User: What chemical problem does this site on a DUF6093 family protein from Micrococcales pose for a binder?

Advisor: It mixes charge with grease. An acidic helix exposes a few hydrophobic side chains, next to a loop and strands carrying basic ones, so a binder has to cover nonpolar surface while meeting charges of both signs. Every structure and binding effect discussed here is computed by a model, with nothing measured.

User: Here are the sequences, with a minibinder as the first parent.

Target: MSEILDDITEARADAEALMIDTCTVEVLGAPVVDRTTGKSTVPRTVVYPDPAWPDTHRWARGPCKVQAAQSQESTPEAGGHTSTEQRYRIDFPVGSFKARPGMVVTIRTSPADPLQEGTTYKIVAPFGKTLATAQRCYAEQEV

Starting binder: MTIEEAARRLGFSYDDLARIDELARRDGGRVPEYDGALEEFARIIRETGAEPDPEDAFLIFRRFVKRVLRQ

Predicted complex (target, then binder):
Amino acid sequence: MSEILDDITEARADAEALMIDTCTVEVLGAPVVDRTTGKSTVPRTVVYPDPAWPDTHRWARGPCKVQAAQSQESTPEAGGHTSTEQRYRIDFPVGSFKARPGMVVTIRTSPADPLQEGTTYKIVAPFGKTLATAQRCYAEQEV
Amino acid sequence: MTIEEAARRLGFSYDDLARIDELARRDGGRVPEYDGALEEFARIIRETGAEPDPEDAFLIFRRFVKRVLRQ
Repeated sequence: MSEILDDITEARADAEALMIDTCTVEVLGAPVVDRTTGKSTVPRTVVYPDPAWPDTHRWARGPCKVQAAQSQESTPEAGGHTSTEQRYRIDFPVGSFKARPGMVVTIRTSPADPLQEGTTYKIVAPFGKTLATAQRCYAEQEV
Repeated sequence: MTIEEAARRLGFSYDDLARIDELARRDGGRVPEYDGALEEFARIIRETGAEPDPEDAFLIFRRFVKRVLRQ
């Protein structure tokens, strides 16, 4: 039993090595309206990488892996344009934070796909099973 | 999902499995008398009660094989 747990720990390190993107994950608070100007702002709190971590922390750069998930098509009405809802999958290290629906992921660096730098995603749902090698989330790109 | 099904989805061929079995036998049979490393891995995972996704199963299996072959 303990030997297989060691194998899983090493497999998790292998999965982390593939997380070559970096990101920031934030929780959005309730909108706040300035009574004098009428401006509305949404407070943001960073939850990953944890702001309390030193720069030397293994996850201080916010490693992640972003990829297109299997497409999920809606059933089109006859004669209309086909609508395809594109979902993404974002992997984070196991134990780095607790992903929850509604959190916003902003890609900071992406060496393999620089065009996605600055792209934001909204976490729809975490998914995965026991013995997962990564914390996995479905997400939707915010336009 | 069985370990055999996971191995097929992850691209291990019968030749790869036969190679793994041969190396284990040459190294003194450290993996018990077996139909292959996949069957022993599946037994161990079943004992945990887990059913890992194919991607997880592949990464864990690769580390399992490396550990067993090193012994």

How do they meet?

Advisor: In the model, the binder's fourth helix runs along the target's acidic helix and reaches T133 and R136. Its third helix covers target M1 and I4, and the connecting loop lies against target K129 to L131.

User: If we introduce the binder swaps I44->M + D56->Q + L59->T, should we expect an improvement?

Advisor: No, expect a decline. In the parent, I44 rests on target I4 and L59 on target T133, while D56 hydrogen-bonds to T133 and pairs with target R136. Glutamine gives up that charge, but the mutant has no reliable placement, and the three swaps share the blame.

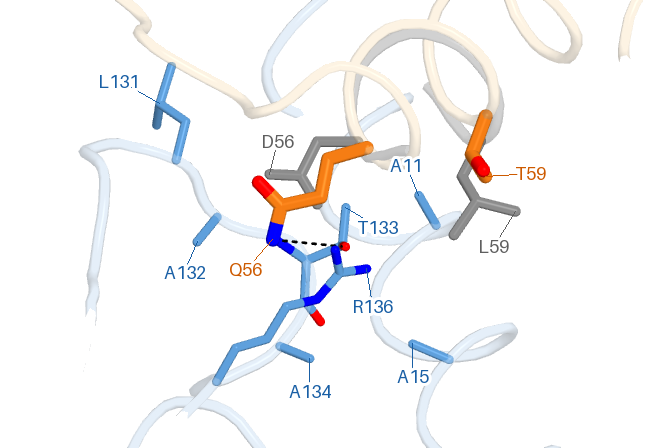
D56->Q + L59->T near target A15, T133 and R136, with old side chains gray, new ones orange and target residues blue. Here and below, any dashes link polar atoms that lie close in one sampled model; the text follows the consensus of the predictions, so the two can differ.

User: Does the D56->P mutant outperform the parent?

Advisor: No, it is predicted to underperform, and its position on the target is uncertain. Proline cannot replace aspartate's salt bridge or its hydrogen bonds to the side chain and backbone of target T133. It may also distort the helix.

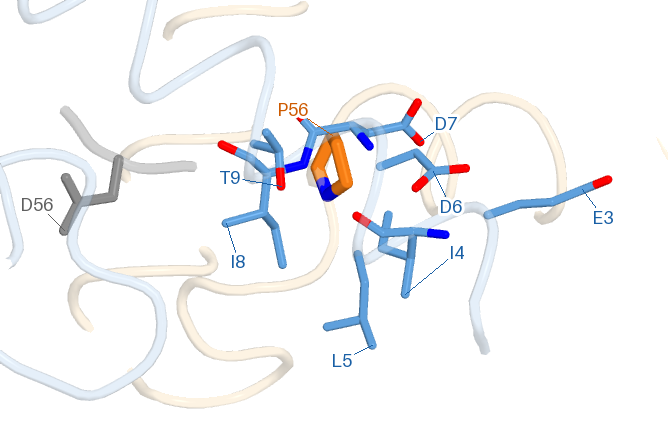
D56->P laid onto the parent's pose, with target E3 through T9 drawn.

User: Does D56->N cost us anything?

Advisor: Yes, predicted binding is lost, again without a trustworthy pose. Asparagine keeps roughly the same shape and can still hydrogen-bond, but it is neutral. That suggests the negative charge facing target R136 matters.

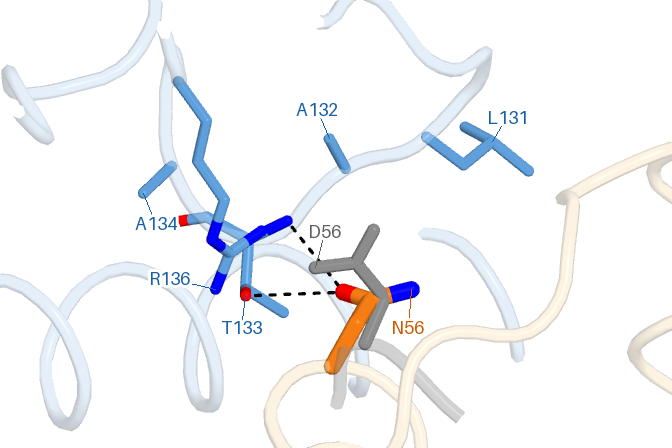
D56->N near target A132, T133 and R136.

User: Does F64->Y loosen the binder's hold?

Advisor: No, the predicted hold becomes firmer, and this mutant is the new parent. Either ring only grazes target I4 and D7, so the contacts leave the gain unexplained. A hydroxyl may simply suit this partly polar edge.

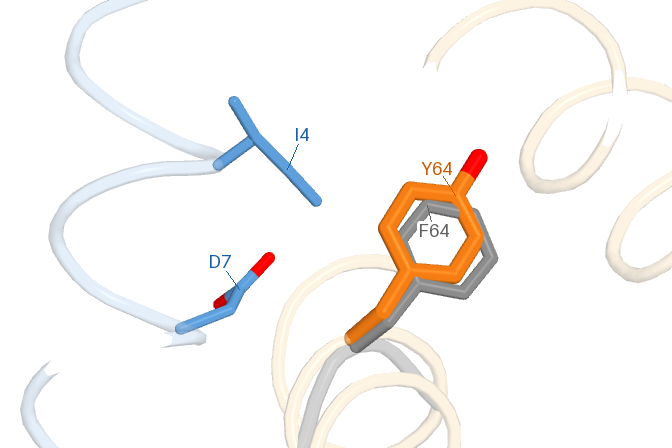
F64->Y beside target I4 and D7.

User: Is the A50->D mutant a weaker or stronger partner?

Advisor: Much weaker, the prediction says, with no dependable placement. The binder's loop alanine lies against target T130 and L131. A carboxylate is costly to shield from water, and the loop as it stands may not position it to make a compensating bond.

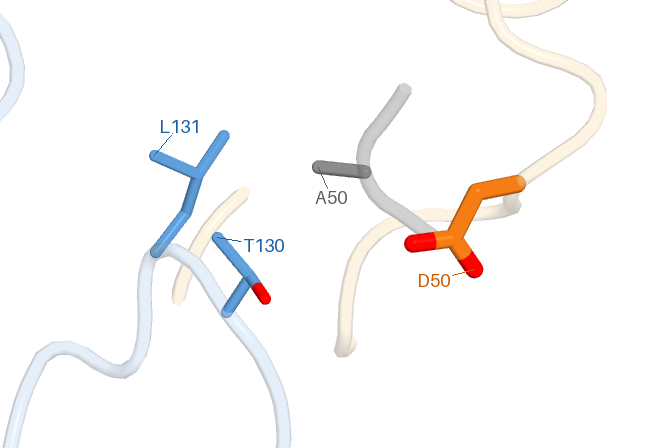
A50->D laid onto the parent's pose, beside target T130 and L131.

User: In which direction does R67->H push binding?

Advisor: Sharply downward in the model, which finds no convincing pose. R67, late in the fourth helix, forms salt bridges with target E3 and D7. Histidine is shorter and mostly neutral, so it probably cannot span those acids.

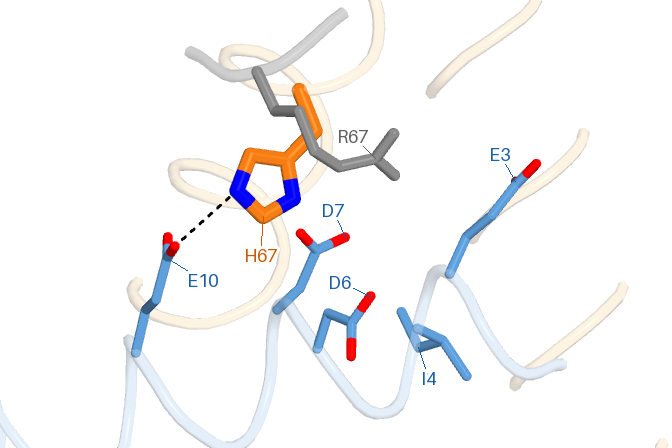
R67->H near target E3, D7 and E10.

User: Should we expect A50->L + L59->V to improve the binder?

Advisor: No, expect a steep decline and an unresolved complex. Leucine adds bulk where A50 meets target T130 and L131. Valine shortens the side chain that reaches target A15 and T133, and it is a poorer helix former. Either could be responsible.

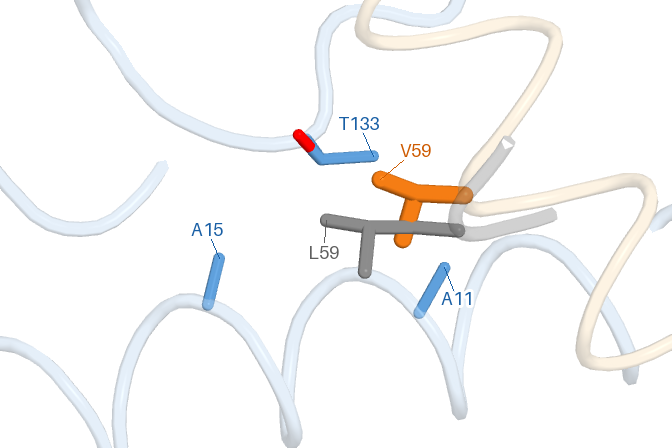
L59->V near target A11, A15 and T133.

User: Does F41->R beat the parent?

Advisor: No, it falls far short in the prediction, with no settled pose. F41, on the third helix, presses against target I4. Replacing its ring with a charged group likely spoils that hydrophobic contact, and perhaps the binder's own core.

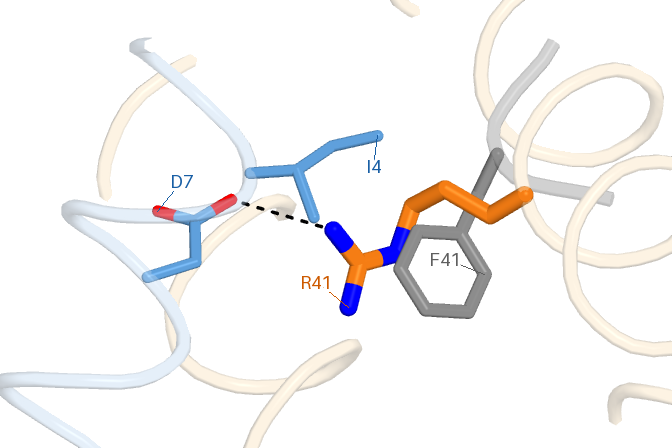
F41->R near target I4 and D7.

User: Is there a price for E51->N + I60->L?

Advisor: Yes, a large predicted loss, and the docking becomes unreliable. Binder E51 only brushes target K129, whereas I60 sits against target I8. Removing the acid could matter, as could moving the branch point of a closely fitted side chain. This mutant cannot separate them.

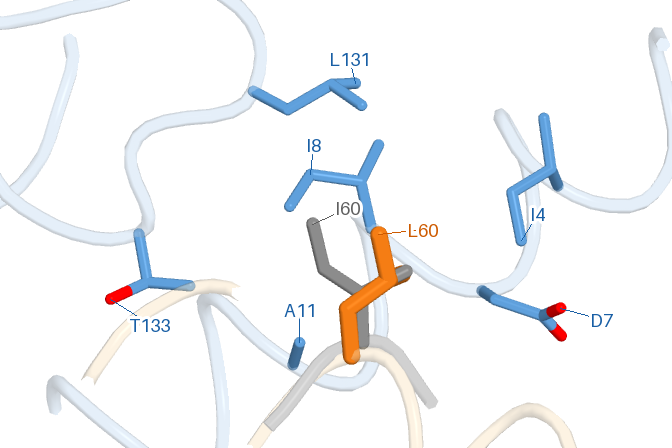
I60->L near target D7, I8 and T133.

User: Does P52->F + L59->S + R63->N weaken the grip?

Advisor: Yes, the modelled grip is greatly reduced, leaving no credible pose. The mutant replaces a loop proline near target T130 and L131, removes the leucine covering target A15 and T133, and drops the arginine paired with target D14. Loop shape, packing and charge may all suffer.

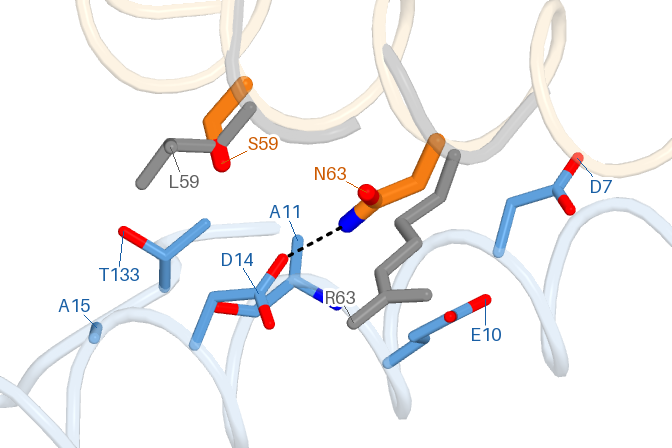
R63->N + L59->S near target E10, D14, A15 and T133.

User: Does E51->Q + L59->Y + R67->K make a weaker or stronger partner?

Advisor: A far weaker one is predicted, with its placement in doubt. Glutamine removes the acid near target K129, and tyrosine may crowd target A15 and T133. Lysine stays positive but lacks arginine's broad head for engaging both target E3 and D7. No single swap can be blamed.

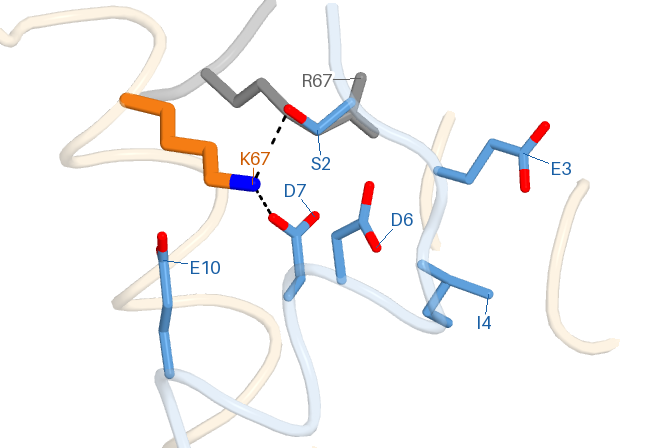
R67->K near target E3, D7 and E10.

User: Which way does R46->A + R63->H move binding?

Advisor: Upward in the prediction, so both swaps enter the parent. Binder position 46 has no lasting target contact either way. H63 trades the salt bridge with target D14 for a hydrogen bond, still lies on target D7 and E10, and adds packing against A11 and D14. Binder I44 loses its packing on target I4. Which swap brings the gain is unresolved.

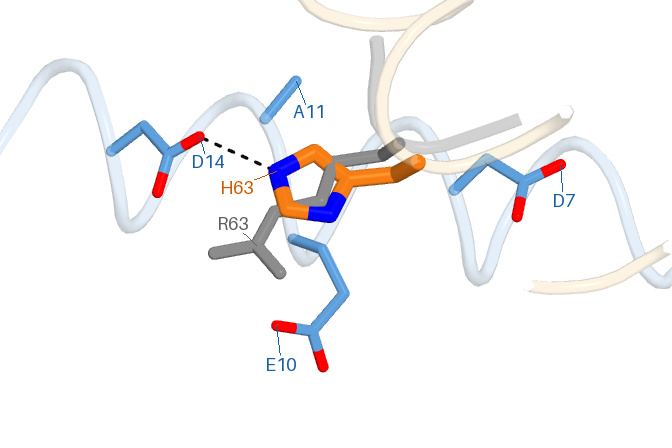
R63->H among target D7, E10, A11 and D14.

User: Would we expect D35->E to improve things?

Advisor: No, expect no meaningful change, so the parent stays. This third-helix position makes no persistent contact with the target, and the swap keeps its charge.

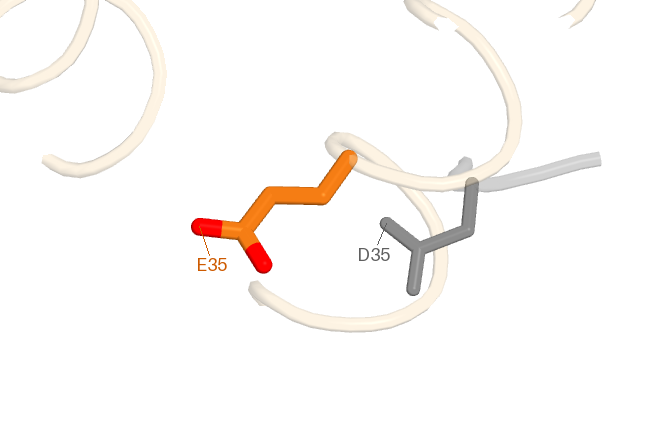
D35->E, with no target residue close enough to draw.

User: Does the I60->Y mutant outdo the parent?

Advisor: No, it is predicted to do far worse, and no pose is convincing. Binder I60 nestles against target D7 and I8. A large phenolic ring probably does not fit there.

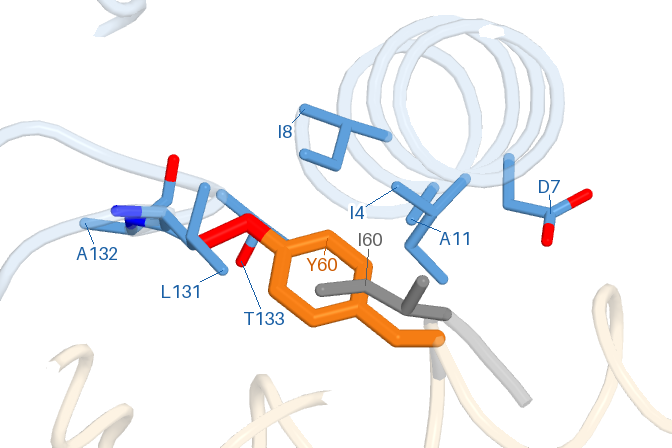
I60->Y near target D7, I8, L131 and T133.

User: Does E51->D cost any binding?

Advisor: No cost; predicted binding holds. Glutamate only skims target K129 and T130, while the shorter aspartate forms a salt bridge with K129. The pair brings no clear gain, perhaps because water competes for it, and the parent keeps E51.

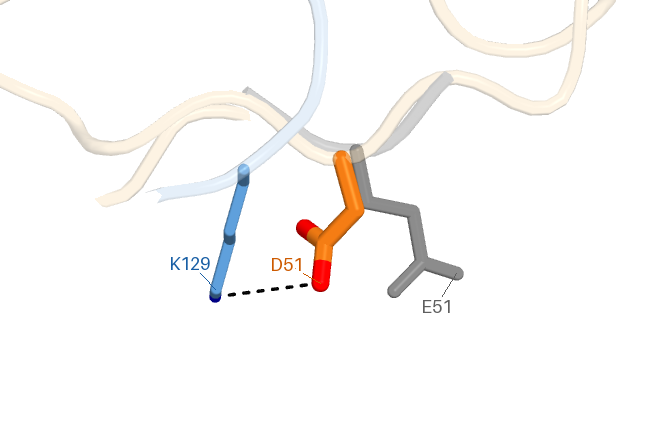
E51->D beside target K129.

User: Does T48->S + A50->D + E51->D reduce the hold?

Advisor: No, the modelled hold tightens, and all three are carried forward. Binder position 48 still hardly reaches target M1. D50 keeps alanine's contact with target L131 and adds a hydrogen bond to T130, D51 pairs with target K129, and binder Y64 now settles on target I4.

A50->D alone was very damaging in an earlier parent, and E51->D alone was neutral. The neighboring swaps may let the loop present D50 properly, though the intervening changes to the parent could contribute too.

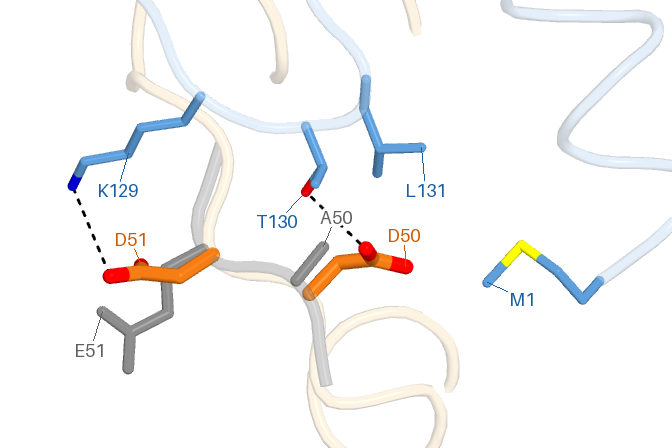
A50->D + E51->D beside target K129, T130 and L131.

User: Is the I44->Q mutant weaker or stronger?

Advisor: Neither, by the prediction, and I44 stays. Isoleucine here makes only glancing contact with target M1 and I4. In the mutant, both Q44 and binder I45 lean on target I4, without benefit. This position seems to tolerate a polar side chain.

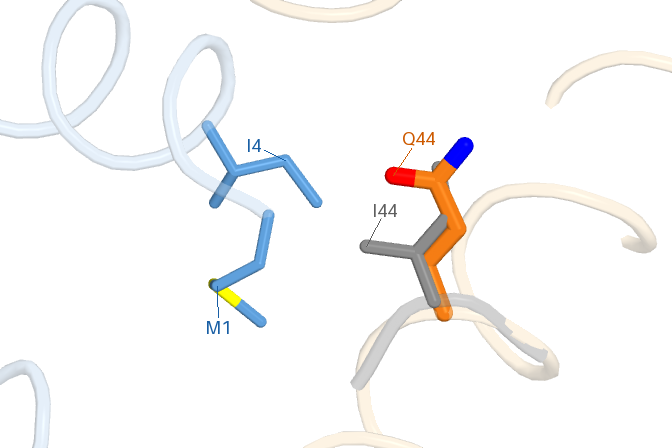
I44->Q near target M1 and I4.

User: Where does I60->V take binding?

Advisor: Downward, according to the model. Valine touches the same target residues, D7 and I8, but with one carbon fewer it probably fills the space less well. Together with the tyrosine result, this suggests a narrow size preference.

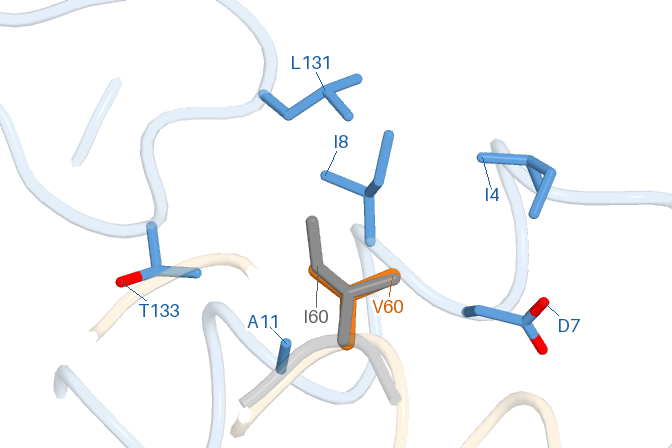
I60->V near target D7, I8 and T133.

User: If we introduce H63->R, should we expect a better binder?

Advisor: Yes, improvement is expected, and the swap is kept. Arginine gives up histidine's contact with target A11, but replaces a hydrogen bond to D14 with salt bridges to both target E10 and D14. Binder I60 also gains contact with target T133. Positive charge appears to suit this acidic stretch, so the earlier gain may have come from R46->A, although that swap is never isolated.

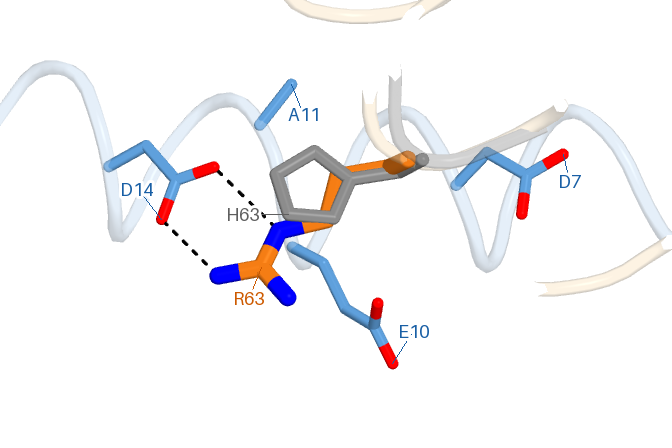
H63->R among target D7, E10, A11 and D14.

User: Which design comes out best overall?

Advisor: That mutant, which differs from the start by R46->A + T48->S + A50->D + E51->D + F64->Y. It is predicted to bind far better than the starting design, with a confidently modelled interface.

Final binder: MTIEEAARRLGFSYDDLARIDELARRDGGRVPEYDGALEEFARIIAESGDDPDPEDAFLIFRRYVKRVLRQ

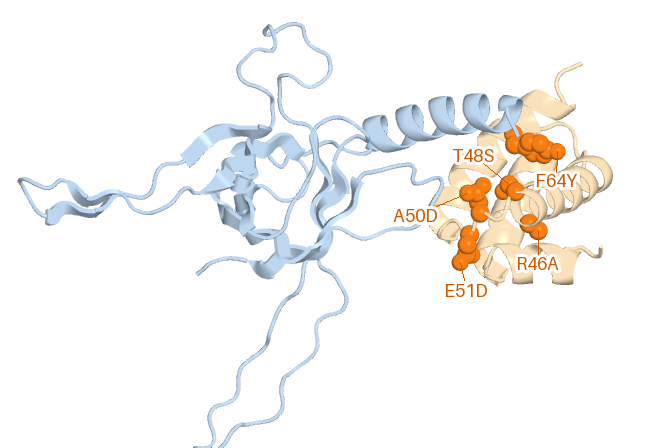
The whole final complex, with the target pale blue, the binder pale orange and side chains that differ from the start as orange spheres.

User: So what does this target want from a binder?

Advisor: The predictions favor positive charge along the target's acidic helix. Binder R67 meets E3 and D7, and R63 meets E10 and D14. R62 also pairs with D14, though it is never varied.

Toward the target's loop and strands, they favor acids. Binder D56 bonds to T133 and R136, and the untested E55 pairs with R89 and R136, despite sitting near target D91. Binder D50 and D51 engage target T130 and K129, with a gain seen only when they arrive together with S48.

Between the charges, they favor well-fitted nonpolar surfaces: binder F41 and Y64 on target I4, I60 on target I8 and T133, and L59 on target T133. Every mutant that changes L59 declines, but each carries other swaps.

The predictions argue against neutralizing D56, putting histidine at 67, placing a charge at 41, resizing I60, or introducing D50 by itself. Binder positions 35 and 44 look more forgiving, and an added contact does not always raise predicted binding.